# Side-chain swaps in a nanobody against a Bacillota regulator

The target is a putative transcriptional regulator from Bacillota, possibly just one domain of it, and the binder is a nanobody. All structures and binding changes here come from a computer model judging predicted interfaces, not from measurement.

Target sequence: MAINKSLLTGSTTILILKLLDEKNMYGYQMIEELRKKSNNTFELKAGTLYPLLHTLEQKDMLTSYEETVDNARVRKYYSITKKVASI

Starting nanobody: QVQLQESGGGLVQPGGSLRLSCAASGSISDNNVMGWYRQTPGNQRELVATIFIRGGTNYADSLKGRFTISRENAENTVYLQMNSLKPEDTAIYYCKYIALRRGGNNPEYWGQGTQVTVSS

Computed backbone of the complex, before any changes:
């Protein structure tokens, strides 16, 4: 749907913050949620997402913690900070 | 300082169910994660499930939907509903609390554990 792509050409930052306002997620969850919300018409690339998450964490807009899943995979979960919640 | 009190462990037959509880007290943060981990002798402690104060949940893939984590924020209590229990689920189950803080310095707290034994 072309309208979903136009909506998603706005700030990727706003989209990520709105997702994390709903619940805490790790990176791949965010990619999958955006794909679902755009009815499979938008795909946020990992190469775009992870530098953005790093930047937002550096700006104190997100915090994170790491969890080892199934004794092998490490997932880094992100949560919005009070700074973000007040906008 | 956060103190964790687990309860609900015990002996149950295969196919049975148990509900674990863990109450957190002390200096409770407004952004936190609570969860359950389990450990058998000679093995590393493994993730069972976590739940954020905002309600996001995560499970170890190996549990195949038999376990459900939930929480009651008014009482800072997390629950683990364990159904269709198997002898392989026999372990000490530990509650964990993580205070999510600015700058990534996330203090972690562990309970003393509660034994779950699944045997006929």
């Amino acid at each position: 749907m072309a309208i979903n792509k136009s909506l998603l050409t706005g700030s990727t930052t706003i989209l990520i913050l709105k997702l994390l306002d709903e619940k805490n997620m790790y990176g791949y969850q965010m990619i999958e949620e955006l794909r679902k919300k755009s009815n499979n018409t938008f795909e946020l690339k990992a190469g775009t997402l992870y530098p953005l998450l790093h930047t937002l964490e550096q700006k104190d807009m997100l915090t994170s913690y790491e969890e080892t899943v199934d004794n092998a995979r490490v997932r880094k979960y992100y949560s919005i900070t009070k700074k973000v919640a007040s906008i | 300082q956060v103190q964790l009190q687990e309860s609900g462990g015990g002996l149950v037959q295969p196919g049975g169910s148990l509900r674990l509880s863990c109450a957190a007290s002390g200096s409770i943060s407004d952004n936190n994660v609570m969860g359950w981990y389990r450990q058998t002798p000679g093995n590393q402690r493994e993730l069972v499930a976590t739940i954020f104060i905002r309600g996001g949940t995560n499970y170890a893939d190996s549990l195949k939907g038999r376990f459900t984590i939930s929480r009651e924020n008014a009482e800072n209590t997390v629950y683990l509903q364990m159904n269709s229990l198997k002898p392989e689920d026999t372990a000490i189950y530990y509650c964990k609390y993580i205070a999510l803080r600015r700058g990534g310095n996330n203090p972690e707290y562990w309970g003393q554990g509660t034994q779950v034994t699944v045997s006929s």

Numbering runs sequentially along each chain rather than following an antibody scheme.

The starting design lies across the target's strands. Its Val33, Phe52, Ile98 and Leu100, drawn from all three CDR loops, gather around target Tyr65, while framework Tyr37 and Leu47 meet target Glu67. Binder Asp30, Arg54 and Arg102 form salt bridges with target Lys82, Asp21 and Asp60, respectively.

Each variant is built on and compared with the template, the leading design at that point. Its swaps carry forward only if it ranks higher.

## Variant 1: F52L, R54W, I98W

In CDR2, Phe52 rests against target Asn24, Tyr65 and Tyr77, and Arg54 pairs with target Asp21. In CDR3, Ile98 contacts target Tyr65. The variant ranks lower, and the model cannot place it reliably. Lost aromatic packing, a lost salt bridge or crowding at 98 could each contribute.

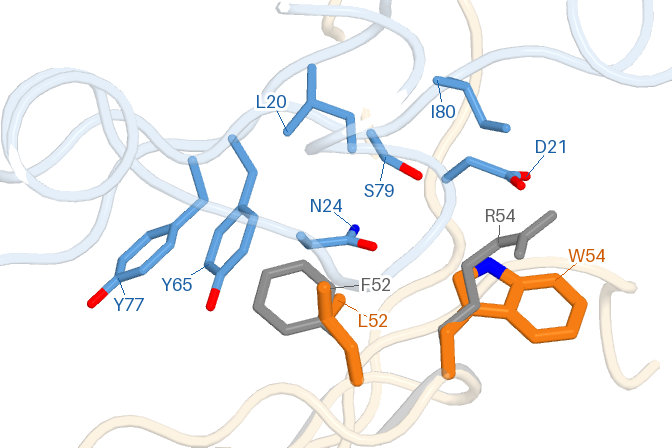
R54W and F52L laid onto the template's pose near target Asp21, Asn24, Tyr65 and Tyr77, with old side chains gray, new ones orange and target residues blue. Dashes in these pictures mark polar contacts in a single prediction; the text counts only contacts that most of the models share.

## Variant 2: R101Y

Arg101 in CDR3 hydrogen-bonds to target Thr63 through its backbone. Predicted binding is essentially unchanged, so the template stays. The pose shifts, Tyr101 only grazes target Thr63, and a contact with target Asn71 appears while others fade. The arginine side chain seems dispensable.

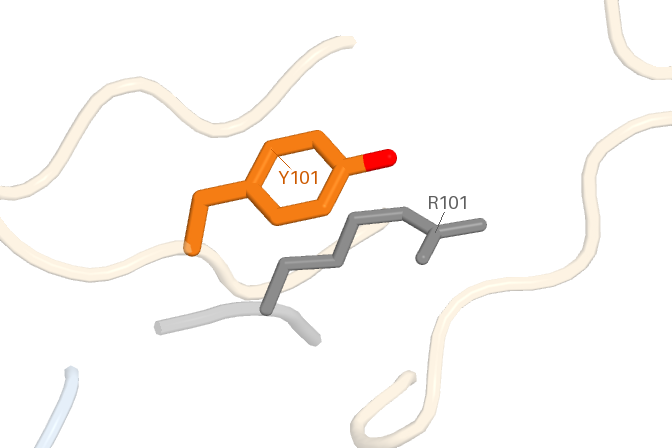
R101Y, with no target residue near enough to draw.

## Variant 3: F52N, R54W, G56A, N58L

Phe52 and Arg54 hold their starting contacts, Gly56 skims target Lys23, and Asn58 hydrogen-bonds to target Tyr77. These CDR2 swaps are predicted to boost binding, and the variant becomes the template.

In a shifted pose, Asn52 hydrogen-bonds to target Asn24 and Ser79. Trp54 lies against target Ile80, Thr81, Lys82 and Ala85, donating a hydrogen bond to the Ile80 backbone. Ala56 meets target Glu22 and Lys23, and Leu58 leans on target Tyr77. Binder Thr57 now pairs backbone to backbone with target Glu22 and Asn24, and binder Lys96 reaches target Glu67. Binder Asp30, Asn31 and Leu47 lose their earlier contacts.

The closer CDR2 fit probably outweighs those losses, though no single swap can take the credit. R54W also appears in variant 1, so its company evidently matters.

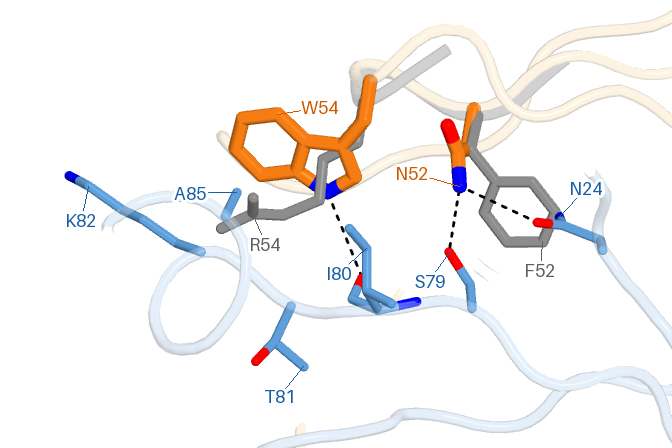
R54W and F52N, with the old binder laid onto the new pose, near target Asn24, Ser79, Ile80 and Lys82.

## Variant 4: T57W, L58K, I98P

Thr57 makes the backbone pairing, Leu58 covers target Tyr77, and Ile98 touches target Tyr65. The modelled interface deteriorates sharply, leaving no dependable pose. Proline may distort the base of CDR3, or the bulk and charge added to CDR2 may upset its pairing.

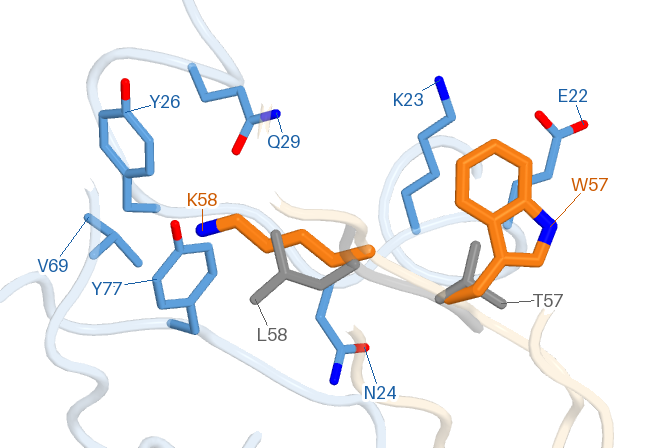
T57W and L58K laid onto the template's pose near target Glu22, Lys23, Asn24 and Tyr77.

## Variant 5: V33Y, T50H, K96N, I98Y

Val33 and Ile98 flank target Tyr65, Thr50 sits just within reach of it, and Lys96 bridges to target Glu67. This is a much poorer predicted binder, with an uncertain placement. The new rings may overfill the space around the target tyrosine, and the salt-bridging charge is removed too.

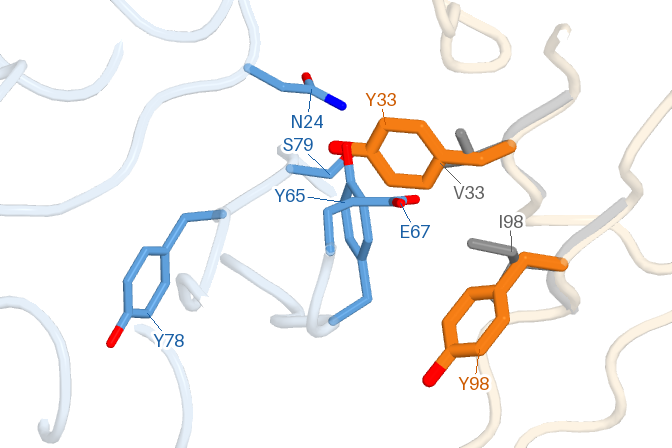
V33Y and I98Y laid onto the template's pose near target Tyr65 and Glu67.

## Variant 6: N31D, A56I, L58T

Asn31 in CDR1 brushes target Thr63, Ile80 and Thr81. Ala56 sits against target Glu22 and Lys23, and Leu58 against target Tyr77. The variant ranks far lower and finds no settled pose. Isoleucine may be too large beside the paired backbones, though the new charge or the shorter residue at 58 could matter as much.

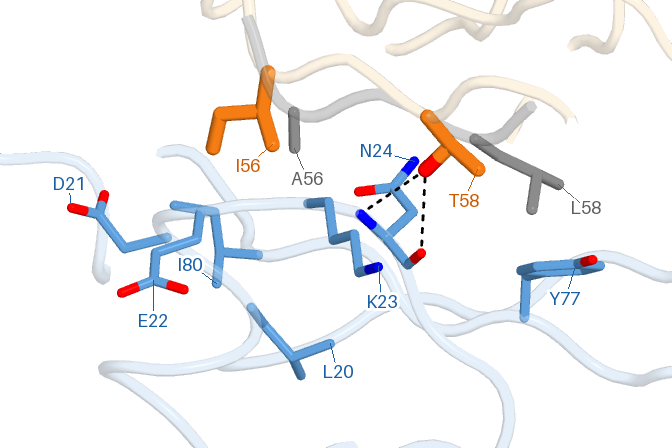
A56I and L58T near target Glu22, Lys23 and Tyr77.

## Variant 7: G55P, L58I, N106H

Gly55 lightly touches target Glu22, Leu58 contacts target Tyr77, and Asn106 in CDR3 hydrogen-bonds to the backbone of target Ser64. The ranking holds about level, and the swaps are not kept. Pro55 stays peripheral, Ile58 contacts target Tyr77 and Asn24, and His106 keeps the hydrogen bond while reaching target Tyr65. Each replacement seems able to do its predecessor's job.

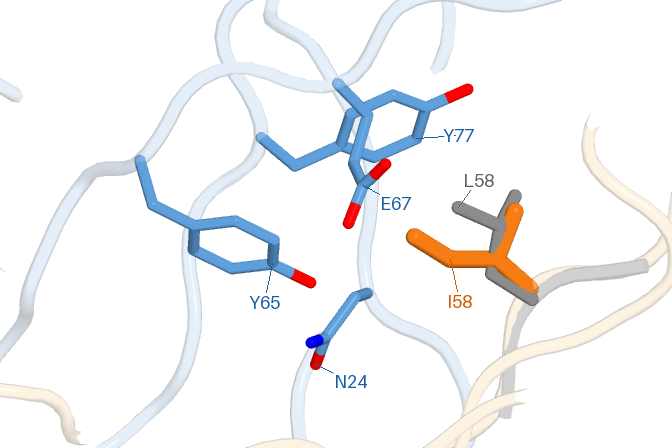
L58I near target Asn24 and Tyr77.

## Variant 8: T50L, N52R, L58Y

Thr50 is at the fringe of target Tyr65 and Glu67, Asn52 bonds to target Asn24 and Ser79, and Leu58 meets target Tyr77. The variant is predicted to bind far worse, with no trustworthy pose. Every swap adds bulk, which may keep CDR2 from seating.

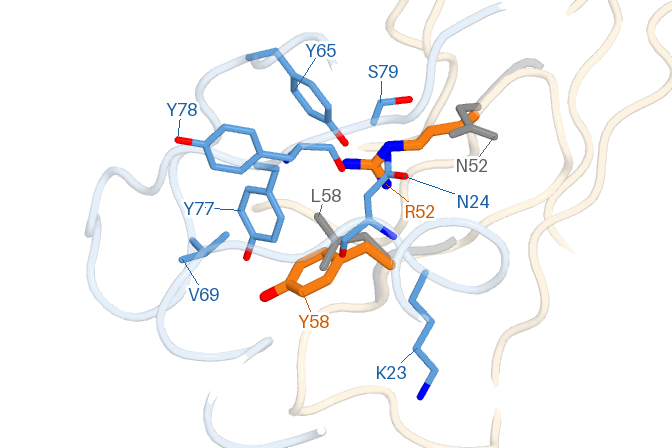
N52R and L58Y laid onto the template's pose near target Asn24, Tyr77 and Ser79.

## Variant 9: N52H

Asn52 links target Asn24 and Ser79 by hydrogen bonds. This swap alone is predicted to diminish binding greatly, and the pose becomes unreliable. Histidine can also hydrogen-bond, but its ring probably cannot match the amide's geometry. The starting design accommodates phenylalanine here, but in a different pose.

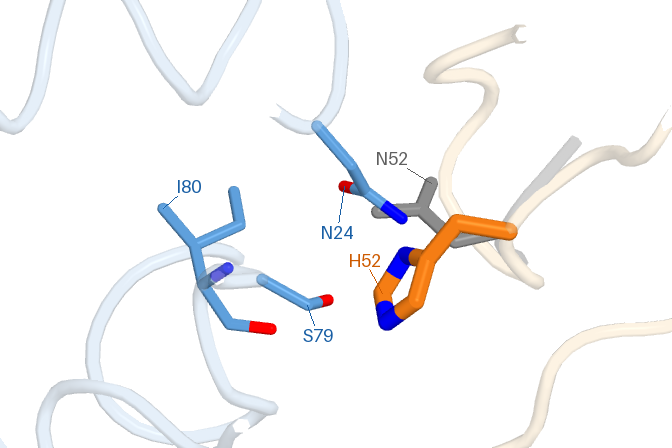
N52H near target Asn24, Ser79 and Ile80.

## Variant 10: L58R, I98D, L100G, R101Y

Leu58 contacts target Tyr77, Ile98 and Leu100 contact target Tyr65, and Arg101 grazes target Thr63. The ranking falls steeply, and no clear binding arrangement emerges. Replacing the leucines and isoleucine with charges or glycine likely strips the nonpolar cover from both target tyrosines.

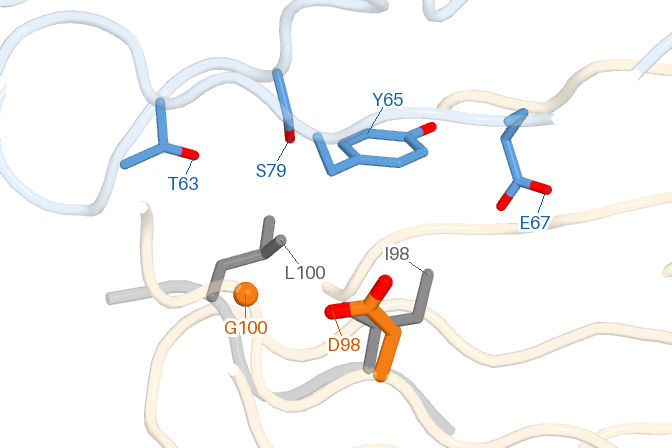
L100G and I98D laid onto the template's pose near target Thr63, Tyr65 and Glu67.

## Variant 11: N31D, L100Y, R102F

Asn31 has only glancing contacts, and Leu100 rests on target Tyr65. Arg102 lies along target Asp60 and hydrogen-bonds to the backbone of target Gln58. The result is a far poorer predicted binder that the model cannot position with confidence. Phenylalanine cannot supply arginine's hydrogen bond or charge, though the other swaps may share the blame.

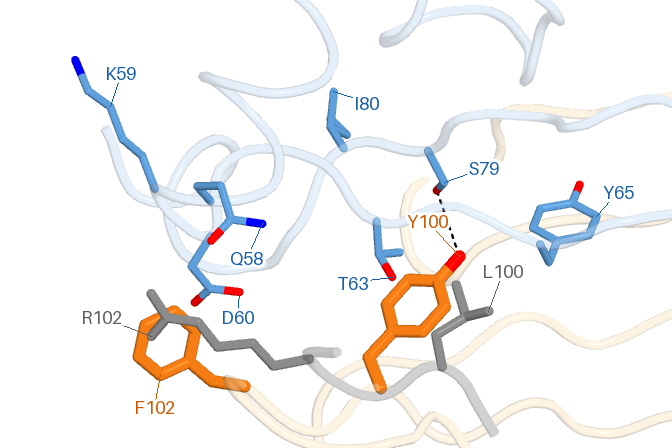
L100Y and R102F near target Gln58, Asp60 and Tyr65.

## Variant 12: T57S, R101P, R102Y, N106Y

Thr57 pairs with target Glu22 and Asn24, and Arg101 skims target Thr63. Arg102 and Asn106 bond to the backbones of target Gln58 and Ser64, respectively. The modelled interface deteriorates badly, and its geometry is unresolved. Proline may reshape CDR3 just as the loop's polar anchors are replaced.

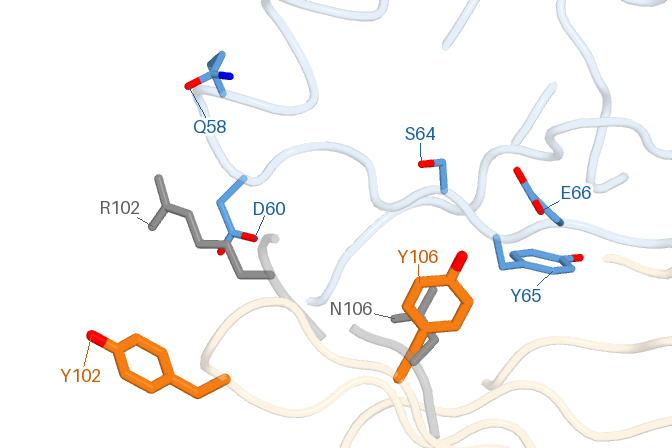
R102Y and N106Y laid onto the template's pose near target Gln58, Asp60 and Ser64.

## Variant 13: N31K

Asn31 makes only faint contact with target Thr63, Ile80 and Thr81. The variant ranks much lower and has no credible pose. Such light contacts do not explain the drop. Both aspartate variants also fall, so this position may tolerate charge poorly, although those carry other swaps.

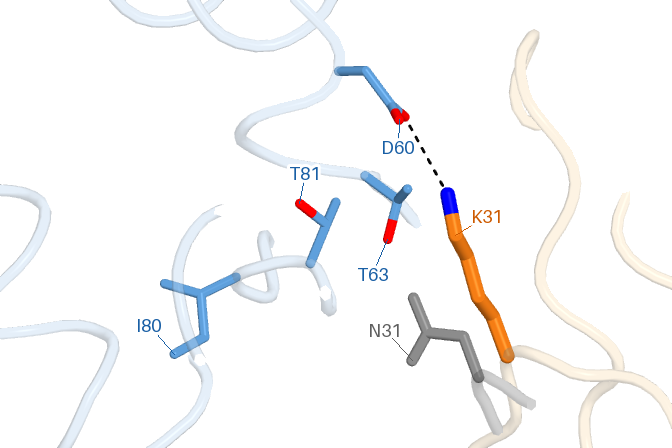
N31K near target Asp60, Thr63, Ile80 and Thr81.

## Variant 14: V33F, L100T, R101Q, N106S

Val33 and Leu100 contact target Tyr65, Arg101 brushes target Thr63, and Asn106 bonds to target Ser64. Together the swaps are predicted to diminish binding severely, leaving the placement in doubt. A larger residue on one side of the target tyrosine and a smaller, polar one on another may spoil the fit.

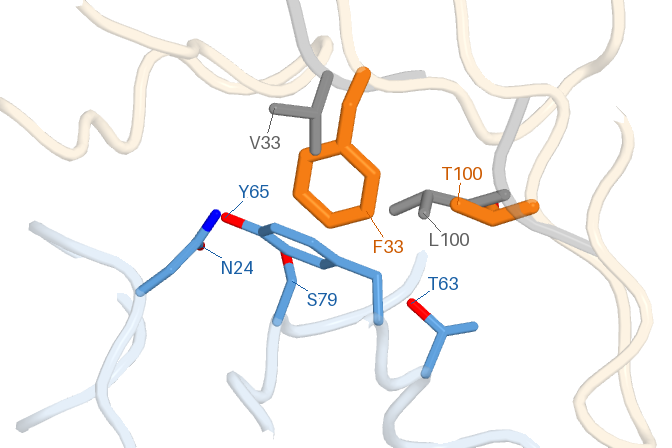
V33F and L100T near target Thr63 and Tyr65.

## Variant 15: V33F, T50S, L100S, N106S

Val33, Leu100 and Asn106 hold those same contacts, while Thr50 marginally touches target Tyr65 and Glu67. This variant is predicted to bind much worse, again without a reliable pose. It shares V33F, N106S and the loss of Leu100 with variant 14, suggesting a common cause without isolating it.

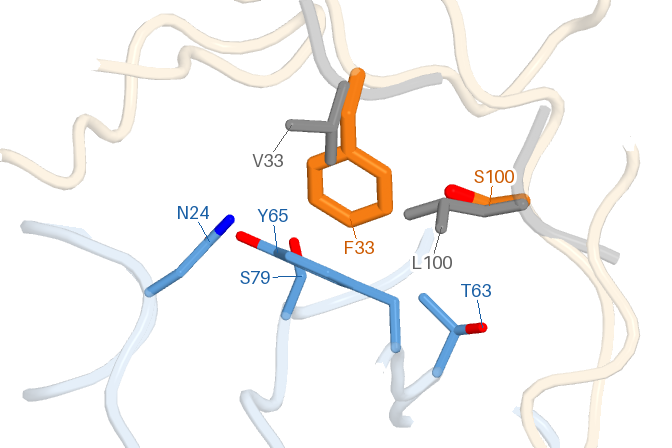
V33F and L100S near target Thr63 and Tyr65.

## Variant 16: I53S

Ile53, between Asn52 and Trp54 in CDR2, has no lasting contact with the target. The modelled interface improves greatly, and this becomes the template.

Ser53 has no lasting target contact either. However, binder Asp30 regains its salt bridge with target Lys82, and binder Leu47 returns to target Glu67. The effect appears indirect: a small polar side chain may let CDR2 and neighboring CDR1 settle more comfortably.

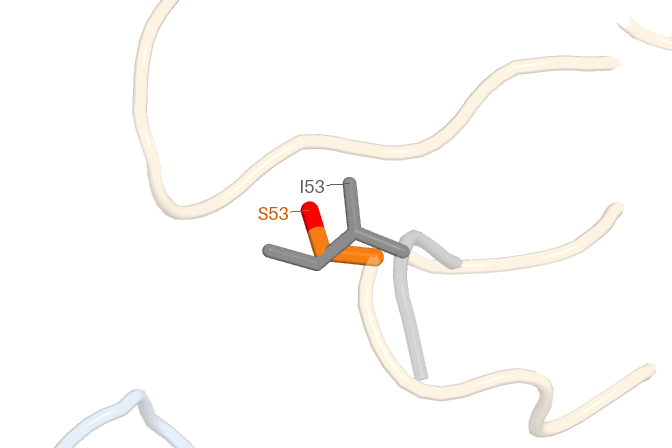
I53S, with no target residue close enough to show.

## Variant 17: I98L, R101Y, G103S

In the new template, Ile98 only grazes target Tyr65, Arg101 skims target Thr63, and Gly103 has no persistent contact. The variant is a better predicted binder and takes over as template.

Leu98 sits properly against target Tyr65, and framework Ser62 gains a hydrogen bond to target Asp70. Neither Tyr101 nor Ser103 holds a steady contact. Leucine's different branching plausibly improves the fit, and R101Y alone made little difference earlier, but the swaps are not separated here.

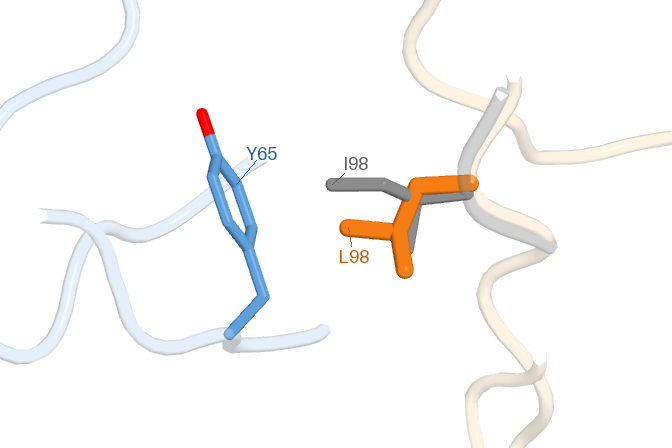
I98L beside target Tyr65.

## Variant 18: N52L, A56G, L58N, Y101R

Asn52 bonds to target Asn24 and Ser79, Ala56 touches target Lys23, and Leu58 contacts target Val69 and Tyr77. Tyr101 has no regular partner. The variant ranks far lower, with no convincing pose. Leucine cannot make the side-chain hydrogen bonds at 52, and the reversions at 56 and 58 remove nonpolar surface, so the CDR2 fit probably unravels.

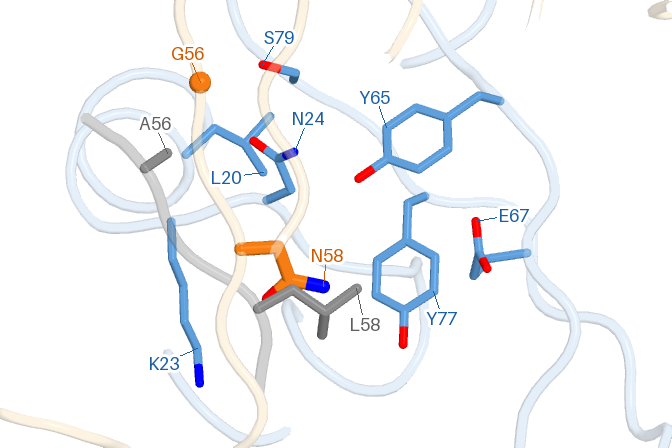
L58N and A56G near target Lys23, Asn24 and Tyr77.

## The final design

The best design is variant 17, carrying F52N, I53S, R54W, G56A, N58L, I98L, R101Y and G103S. It is predicted to bind far better than the start, and its modelled interface is confident.

Final nanobody: QVQLQESGGGLVQPGGSLRLSCAASGSISDNNVMGWYRQTPGNQRELVATINSWGATLYADSLKGRFTISRENAENTVYLQMNSLKPEDTAIYYCKYLALYRSGNNPEYWGQGTQVTVSS

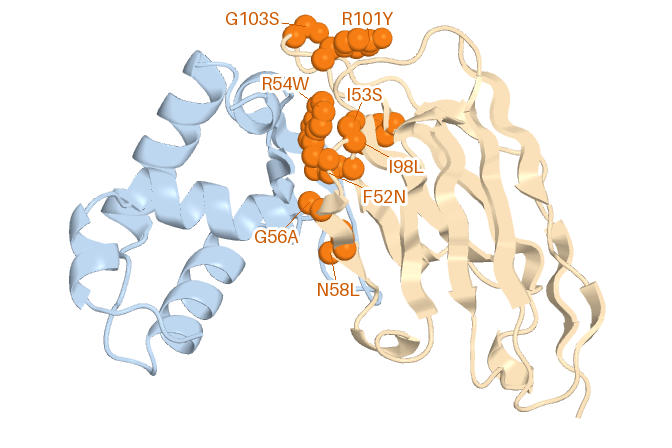
The final complex, with the target pale blue, the binder pale orange and side chains that differ from the start as orange spheres.

## What this target wants

The predictions favor a closely fitted CDR2. That means asparagine at 52 for target Asn24 and Ser79, tryptophan at 54 along target Ile80 to Ala85, and a small residue at 56 beside the backbone pairing of 57. Leucine or isoleucine at 58 covers target Tyr77. Serine is preferred over isoleucine at 53, despite making no steady contact.

Around target Tyr65, the model favors aliphatic side chains: Val33, Leu98 and Leu100. Polar contacts surround this core, with binder Asp30 meeting target Lys82, Tyr37 meeting target Glu67 and Ser62 meeting target Asp70. Binder Arg102 and Asn106 hold the target backbone at Gln58 and Ser64.

The clearest swaps to avoid are histidine at 52 and lysine at 31, each predicted to be very damaging alone. Evidence from combined swaps also argues against aromatic rings at 33 or 98, charge at 58, and replacing Leu100 or Arg102.